# Fitting a small helical binder to a RING-type E3 ubiquitin transferase

How can a binder cover oily side chains without stranding the charged ones beside them away from water? That is the problem posed by this helical site on a RING-type E3 ubiquitin transferase from Pentapetalae, where leucines and isoleucines lie among acids and lysines. All structures and binding outcomes here are computed rather than measured.

The target, possibly one domain of the full protein: MEISLLEVLLKNISAFLQISKLEKTSSDPVQKYCLQKAEDILKLLKLILDTIVKSELASDEVLNKDFQELGQSVDELREIFENWQPLSSKVHFVSFELFL

The starting 79-residue minibinder: SEAARVRRRLERVLSSGASEEELDEVIEEALEVRREAPDGGDLRRLIRAIMALVRAYLPDDPEAAEEFIRELEELEAEL

This is the structural model for those sequences.
């Protein structure tokens, strides 16, 4: 059976949250602040999506576009931290705040 | 969105090795976009889309849905 876009999204969020725990040892206080905020948001999103995956809404394909947009946004958020250059923290902070 | 466009430009300018003057110009543009459209960020739009999704689910478990809405509203207020 096909893995739904929602299940892929949940898997990607979970992977981000596991890696972000390791990256919170960064010495850059701006990066640590932004990462903690992103974790809080994604933890809440994951709880909501876990509930939806267990519902009748999860079997409907009507929301696939919304799940694709969420997946793209999670990917963009991950890229901000993967490309984080500590000497350019001001730029990355502004990029993160624009994302928000 | 305008915010997403400016964000991508900021990332491109940073990765291209632009001068500090060029980065400052794009940063000033980004701050201006943020000031003029505080509700237009990508994540705020996503949170509101998620709230609409939760509200559509509401008849099946209204107590859980109301709790999720409250938590999303609190998170949005902290952005």
């Amino acid at each position: 059976m096909e893995i739904s876009l929602l299940e892929v999204l949940l898997k990607n969020i979970s992977a981000f949250l596991q890696i972000s725990k390791l990256e919170k040892t960064s010495s850059d206080p701006v990066q640590k602040y932004c990462l903690q905020k992103a974790e809080d948001i994604l933890k809440l999103l994951k709880l909501i999506l876990d509930t939806i995956v267990k519902s009748e809404l999860a079997s409907d394909e009507v929301l696939n576009k919304d799940f694709q947009e969420l997946g793209q946004s999670v990917d963009e958020l991950r890229e901000i931290f993967e490309n984080w250059q500590p000497l350019s923290s001001k730029v990355h902070f502004v990029s993160f705040e624009l994302f928000l | 969105s305008e915010a997403a466009r400016v964000r991508r430009r900021l990332e491109r300018v940073l990765s291209s090795g632009a001068s500090e003057e060029e980065l400052d110009e794009v940063i000033e543009e980004a701050l201006e976009v943020r000031r003029e459209a505080p509700d237009g960020g990508d994540l705020r739009r996503l949170i509101r889309a998620i709230m609409a999704l939760v509200r559509a689910y509401l008849p099946d478990d209204p107590e859980a849905a109301e709790e999720f809405i409250r938590e999303l509203e609190e998170l949005e207020a902290e952005l």

Every swap is in the binder. Each design is built from and compared with the current lead, initially the starting sequence.

## 1. R7P, R44K, L75E

Binder R7 forms a salt bridge with target E76 and rests against S95, L98 and F99. Binder R44 shares a backbone hydrogen bond with target L100, and L75 covers target I41 and L44. What do these swaps do to affinity?

They sharply reduce predicted affinity, and no reliable bound arrangement emerges. Proline may distort helix 1, and glutamate may suit an oily patch poorly, but neither is tested alone.

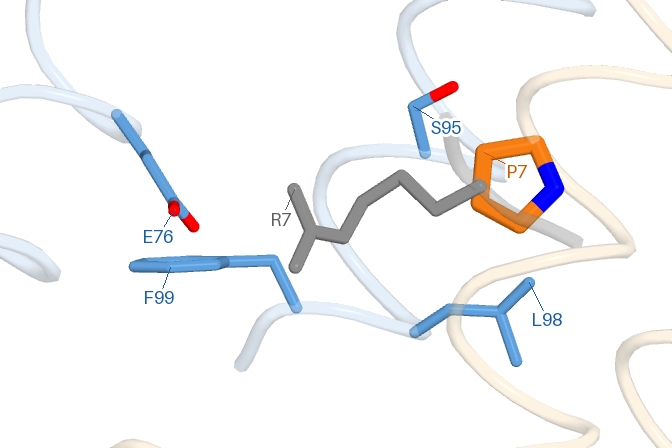
R7P near target E76, S95, L98 and F99, with the old side chain gray, the new orange and target residues blue. These views use one predicted model apiece and draw its polar contacts as dashes; the text goes by what most predictions agree on, which may be fewer bonds.

## 2. D42L

In helix 3, D42 sits near the like charge of target E76, while touching target F99 and hydrogen bonding to it backbone to backbone. Is binding better with leucine, or not?

Better, by prediction, and this becomes the current lead. The pose shifts: L42 meets target E76 and L77, binder L43 gains target A38 and L77, and binder L46 gains target I41. Helix 1 loses contacts with target L98 and F99. Replacing repulsion with nonpolar packing probably explains the gain.

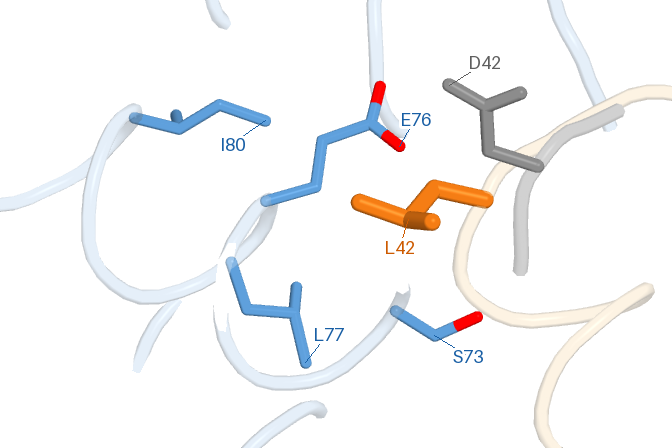
D42L near target S73, E76, L77 and I80, with the old binder overlaid on the new pose.

## 3. E11F, R34H, L58V

E11 has no regular partner, R34 in helix 2 leans on target F99, and loop residue L58 meets target T51 and I52. Do the swaps make association less stable?

Yes, far less stable in the model, which finds no convincing pose. Shortening two contacting side chains may cost packing, though the cause is unresolved.

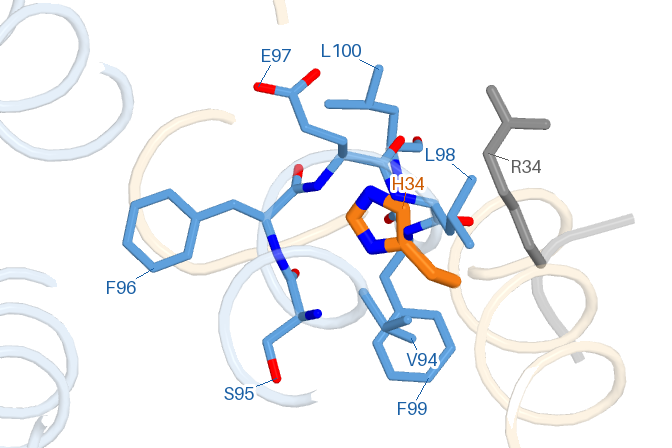
R34H overlaid on the earlier pose, near target E97, L98 and F99.

## 4. R45Y

R45 in helix 3 only grazes target E76. Does tyrosine weaken binding?

Yes, predicted binding falls steeply, and the binder's placement becomes uncertain. So faint a contact hardly explains this, although arginine's charge may complement the acidic surface nearby.

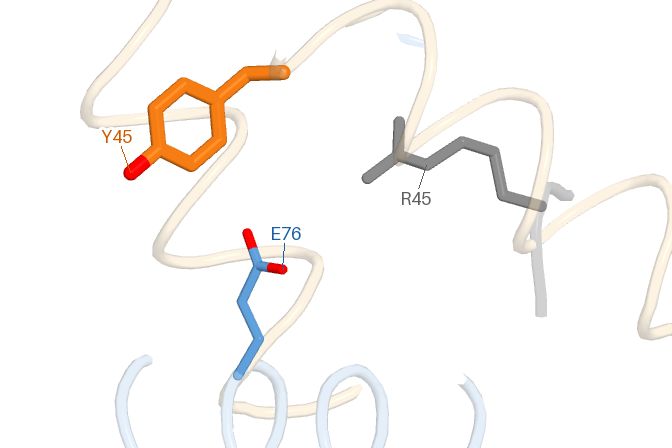
R45Y overlaid on the earlier pose, beside target E76.

## 5. L14V, R45Y, Y57F

L14 contacts target V91, R45 brushes target E76, and Y57 lies against target I52. Do these swaps disrupt association?

Yes, modelled association is badly disrupted, leaving no dependable pose. R45Y does this alone, so little can be inferred about its companions.

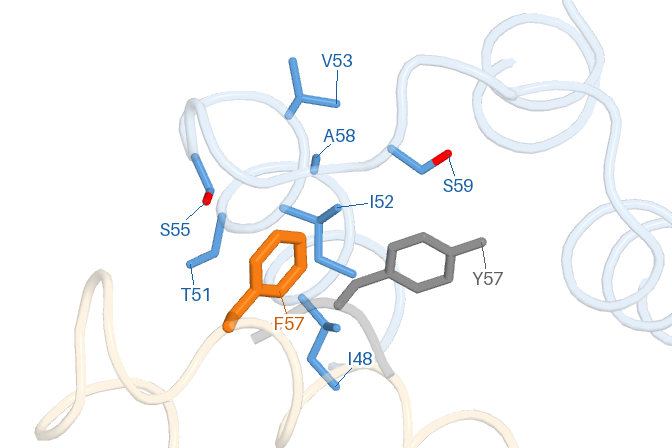
Y57F overlaid on the earlier pose, near target T51, I52 and S55.

## 6. D39S, F68H, E78R

Loop residue D39 skims target L100. In helix 4, F68 spans target L44, L47, I48 and T51, and E78 forms a salt bridge with target K37. What happens to affinity?

Predicted affinity stays about level, and design 2 remains the lead. S39 has no lasting contact, H68 keeps only target I48, and R78 hydrogen bonds to target K37 through backbone. Binder L10 and L58 also lose packing. Apparently neither the phenyl ring nor that salt bridge is essential.

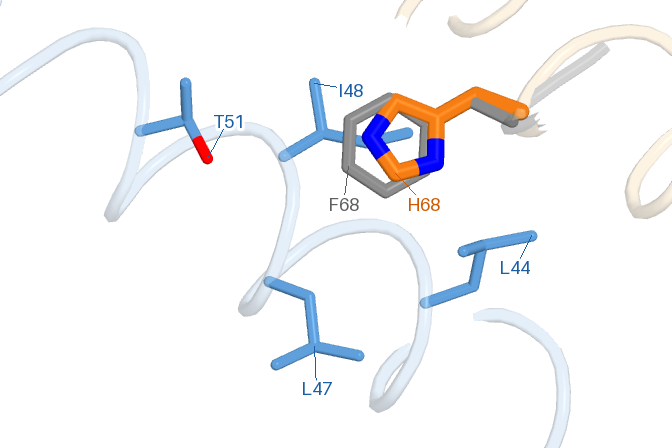
F68H among target L44, L47, I48 and T51.

## 7. L14A, D60S, F68I

L14 touches target V91, loop residue D60 touches target L57, and F68 covers the patch around target I48. Is binding better afterward, or not?

Not better; the prediction is roughly unchanged. A14 retains target V91, S60 disengages, and I68 keeps only target I48. New hydrogen bonds to the backbone of target E97 and F99 may offset packing lost here and at binder L43 and L58.

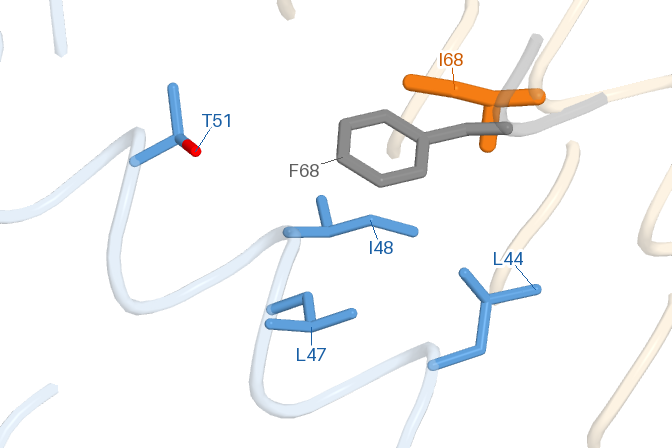
F68I among target L44, L47, I48 and T51.

## 8. I27Y, R45K, L79Y

I27 in helix 2 rests on target K90, R45 just reaches target E76, and terminal L79 has no consistent partner. Does association become less stable?

Yes, computed stability drops. Yet Y27 meets target K90 and F93, K45 grazes target L100, and Y79 reaches target E97. These contacts do not explain the decline. Losing R45 is a suspect, given design 4.

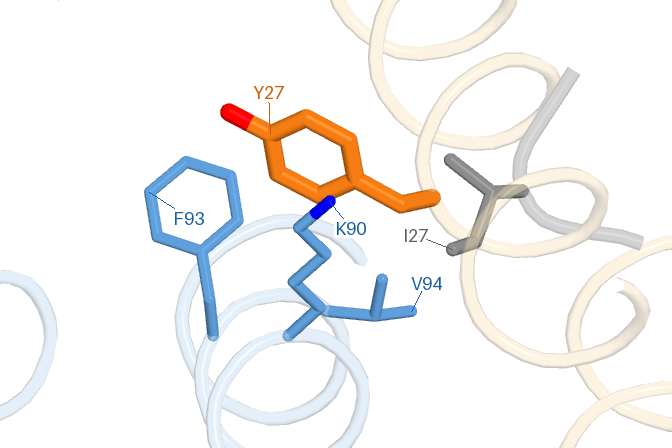
I27Y near target K90, F93 and V94, with the old binder overlaid on the new pose.

## 9. A30F, G40I, G41F

A30 in helix 2 lightly touches target V94, while loop residues G40 and G41 skim target F99 and L100. Do the swaps weaken binding?

Yes, greatly, according to the prediction. Neither phenylalanine finds a steady partner, and I40 merely brushes target Y33 and C34. The loop may need glycine's flexibility, or the added bulk may not fit.

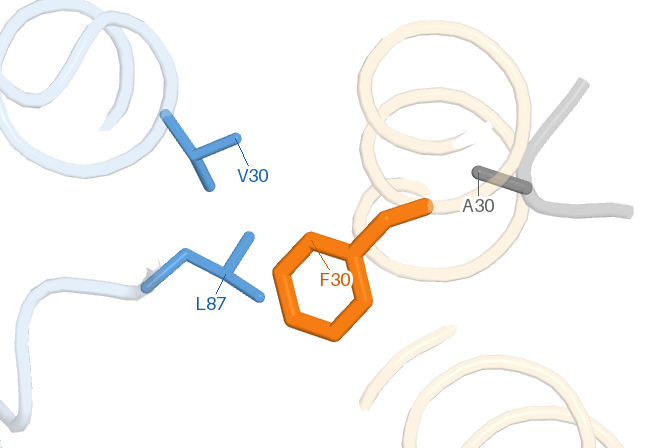
A30F with target V30 and L87, with the old binder overlaid on the new pose.

## 10. L23A, L31F, E71Q

L23 and L31 in helix 2 lack persistent target contacts, while E71 in helix 4 lies on target L44. Is association disrupted?

No, modelled association is essentially unaffected. A23 remains uninvolved, and F31 picks up target F93 without net benefit. Q71 keeps target L44, probably because glutamine offers the same carbon stem as glutamate.

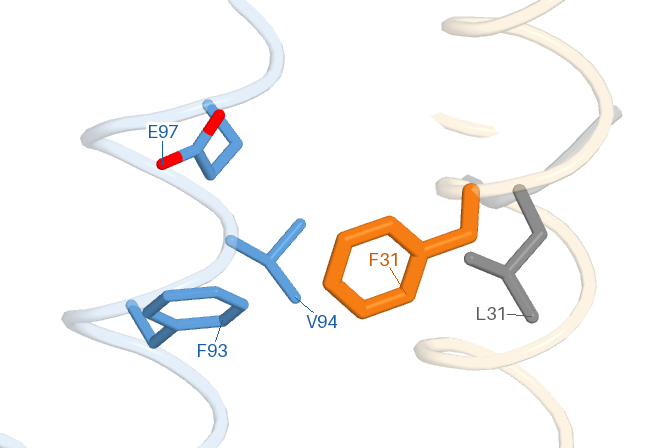
L31F near target F93, V94 and E97, with the old binder overlaid on the new pose.

## 11. I27A, L46I, I50L

I27 contacts target K90. In helix 3, L46 and I50 meet target I41 and L45, respectively. What do the swaps do to affinity?

They leave expected affinity about where it is. A27 grazes target V94, I46 meets target S73, and L50 covers target L45 and I48. Exchanging isomers preserves size and oiliness, which plausibly lets the interface adjust.

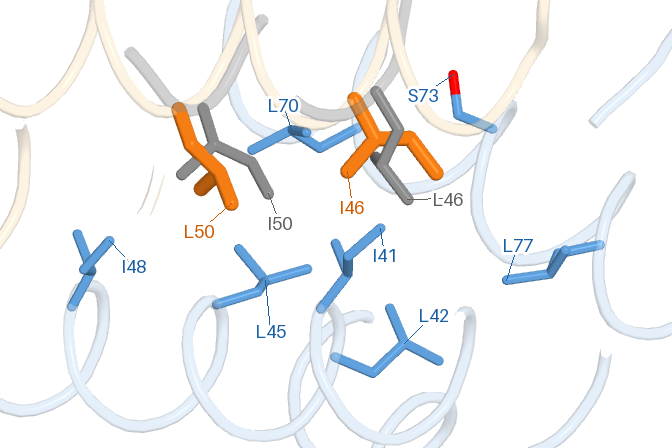
L46I and I50L near target I41, L45, I48 and S73.

## 12. Y57A

Y57, at the end of helix 3, presses against target I52. Does removing its ring weaken binding?

No, predicted binding looks much the same, and design 2 stays the lead. A57 touches target I52 and L63, although binder L58 loses target T51 and I52. A methyl group seems sufficient here.

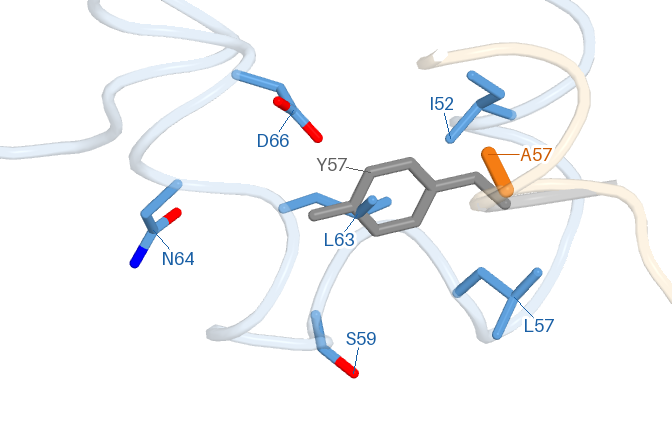
Y57A near target I52, L57 and L63.

## 13. R34M, G41A, F68V

R34 rests on target F99, G41 skims target F99 and L100, and F68 covers the patch around target I48. Is association less stable afterward?

Yes, much less in the prediction, with no trustworthy pose. Position 68 tolerates other smaller residues, so suspicion leans toward positions 34 and 41, though neither is isolated.

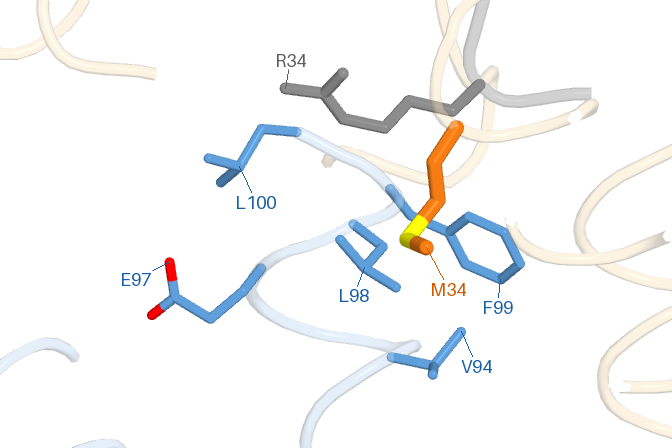
R34M overlaid on the earlier pose, near target E97, F99 and L100.

## 14. L46Y

L46 in helix 3 sits against target I41. Does tyrosine weaken binding?

Yes, modelled binding is far weaker, and the binder cannot be placed reliably. Since isoleucine is tolerated in design 11, tyrosine is probably too large or too polar for this space.

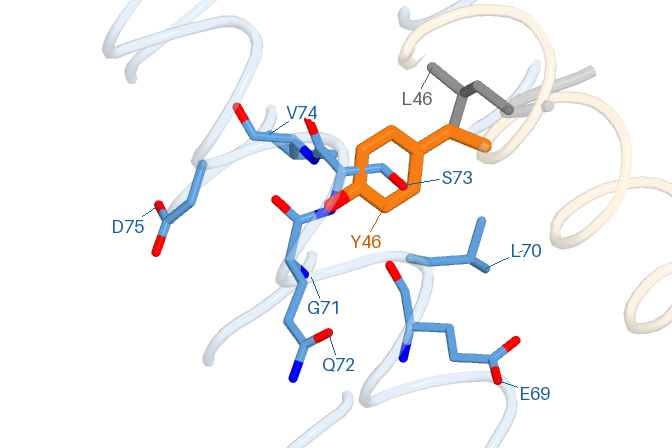
L46Y overlaid on the earlier pose, near target E69, L70 and S73.

## 15. E11Q, L42I, L72R

E11 has no settled partner, L42 meets target E76 and L77, and L72 in helix 4 meets target L44. Do the swaps disrupt association?

Yes, severely, with no credible complex predicted. Arginine may bury a charge against oily surface, or isoleucine's branching may fit poorly at position 42. The effects cannot be separated.

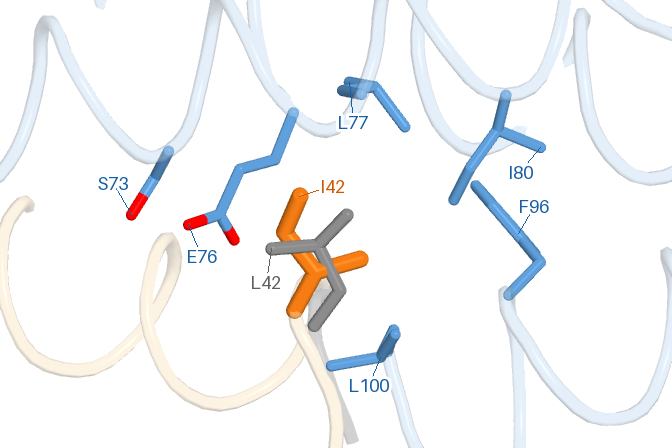
L42I near target S73, E76, L77 and I80.

## 16. L14M

L14 in helix 1 contacts target V91. What does methionine do to affinity?

It leaves predicted affinity nearly unchanged. M14 keeps the same partner, as alanine does in design 7, suggesting a contact with loose size requirements.

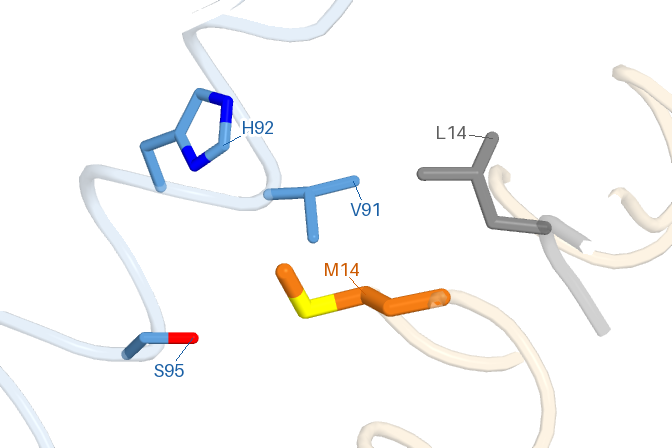
L14M near target V91, H92 and S95, with the old binder overlaid on the new pose.

## 17. S16R, A49R, A64L

S16 in helix 1 and A64 in helix 4 make no sustained contact, while A49 in helix 3 grazes target L70. Is binding better, or not?

Better, the model indicates, and all three swaps enter the current lead. R49 lies along target E69 and L70 and hydrogen bonds to S73. R16 stays unengaged, L64 brushes target T51, and hydrogen bonds form to the backbone of target E97 and F99. R49 seems the likeliest contributor, with a long stem and a positive tip suited to acidic surroundings, but it is not tested alone.

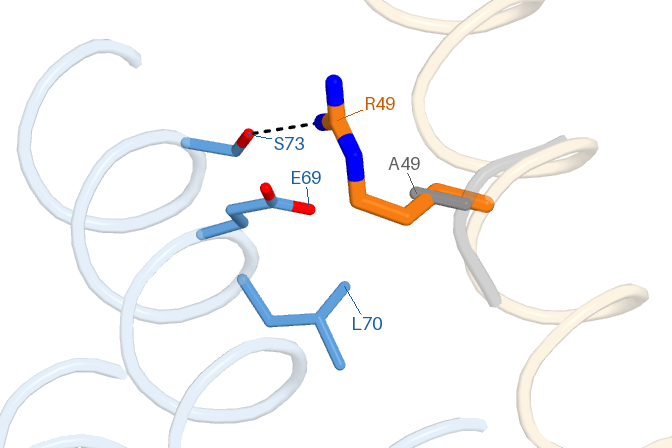
A49R beside target E69, L70 and S73.

## 18. E20D, Y57A, L58F

E20 in helix 2 has no regular partner. Y57 now contacts target I52, L57 and L63 and hydrogen bonds to the L63 backbone, while binder L58 only skims target T51 and I52. Do the swaps make association less stable?

No, predicted association becomes more stable, and all three are kept. D20 remains uninvolved, A57 retains target I52 and L63, and F58 settles onto target T51 and I52. Binder L53 gains target L63 and L70. Y57A alone is neutral in an earlier lead, so the gain may come from F58, perhaps helped by its smaller neighbor.

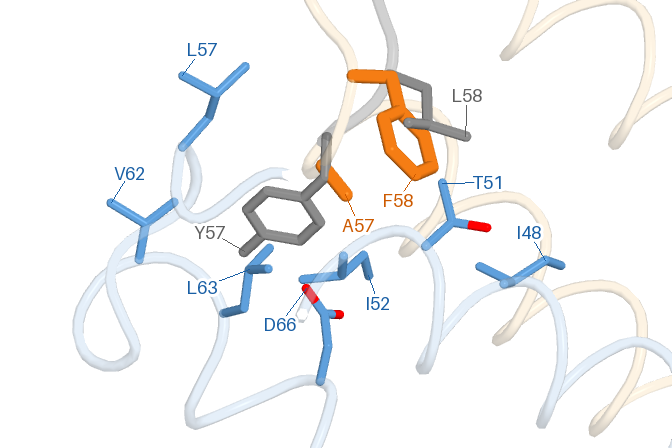
Y57A and L58F near target T51, I52 and L63.

## 19. L42W

L42 in the current lead rests against target L77. Does tryptophan weaken binding?

Yes, by prediction it does. W42 reaches target S73, L77 and L100 and shares a backbone hydrogen bond with target E97. However, binder L43 loses target K37 and A38, and binder E78 approaches the like charge of target D40. The large ring probably gains its contacts at the expense of the surrounding fit.

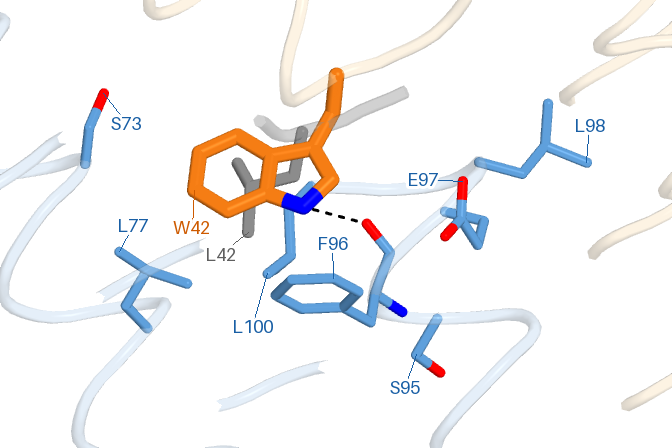
L42W near target S73, L77, E97 and L100.

## What this target wants from a binder

Design 18 is the best overall, with a confidently modelled interface and far better predicted binding than the start. It carries S16R, E20D, D42L, A49R, Y57A, L58F and A64L.

Its sequence: SEAARVRRRLERVLSRGASDEELDEVIEEALEVRREAPDGGLLRRLIRRIMALVRAAFPDDPELAEEFIRELEELEAEL

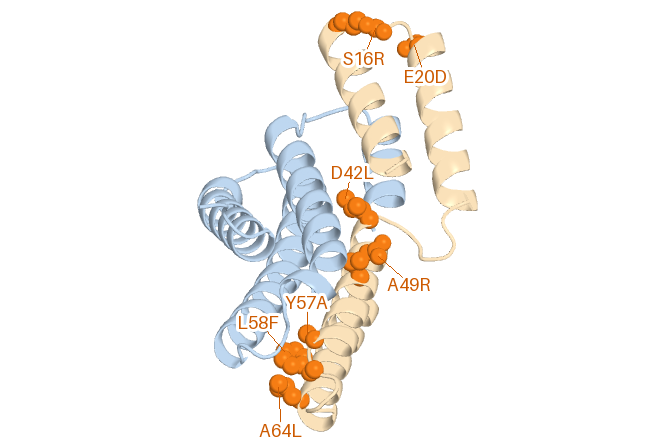
The final complex, with the target pale blue, the binder pale orange and side chains that differ from the start as orange spheres.

The predictions favor a center of medium-sized nonpolar side chains on helix 3. Binder L42, L43, L46, I47 and I50 cover target L77, I41 and L45, while binder L53 and V54 extend toward target I48, L63 and L70. On helix 4, F68, L72 and L75 gather around target L44. Leucine in place of aspartate at binder position 42 is the one gain traced to a single swap.

At the edges, the predictions favor a small residue at binder position 57 beside an aromatic one at 58, and arginines at 45 and 49 near the target's acids. Binder D24, R34 and E78 pair with target K90, E97 and K37, respectively, though the last pairing appears dispensable. Binder positions 14 and 68 accept some variety.

The predictions disfavor tryptophan at binder position 42 and tyrosine at 45 or 46. Less certainly, because the swaps come in groups, they argue against proline in helix 1, charges at 72 or 75, and replacing R34 or the glycines at 40 and 41.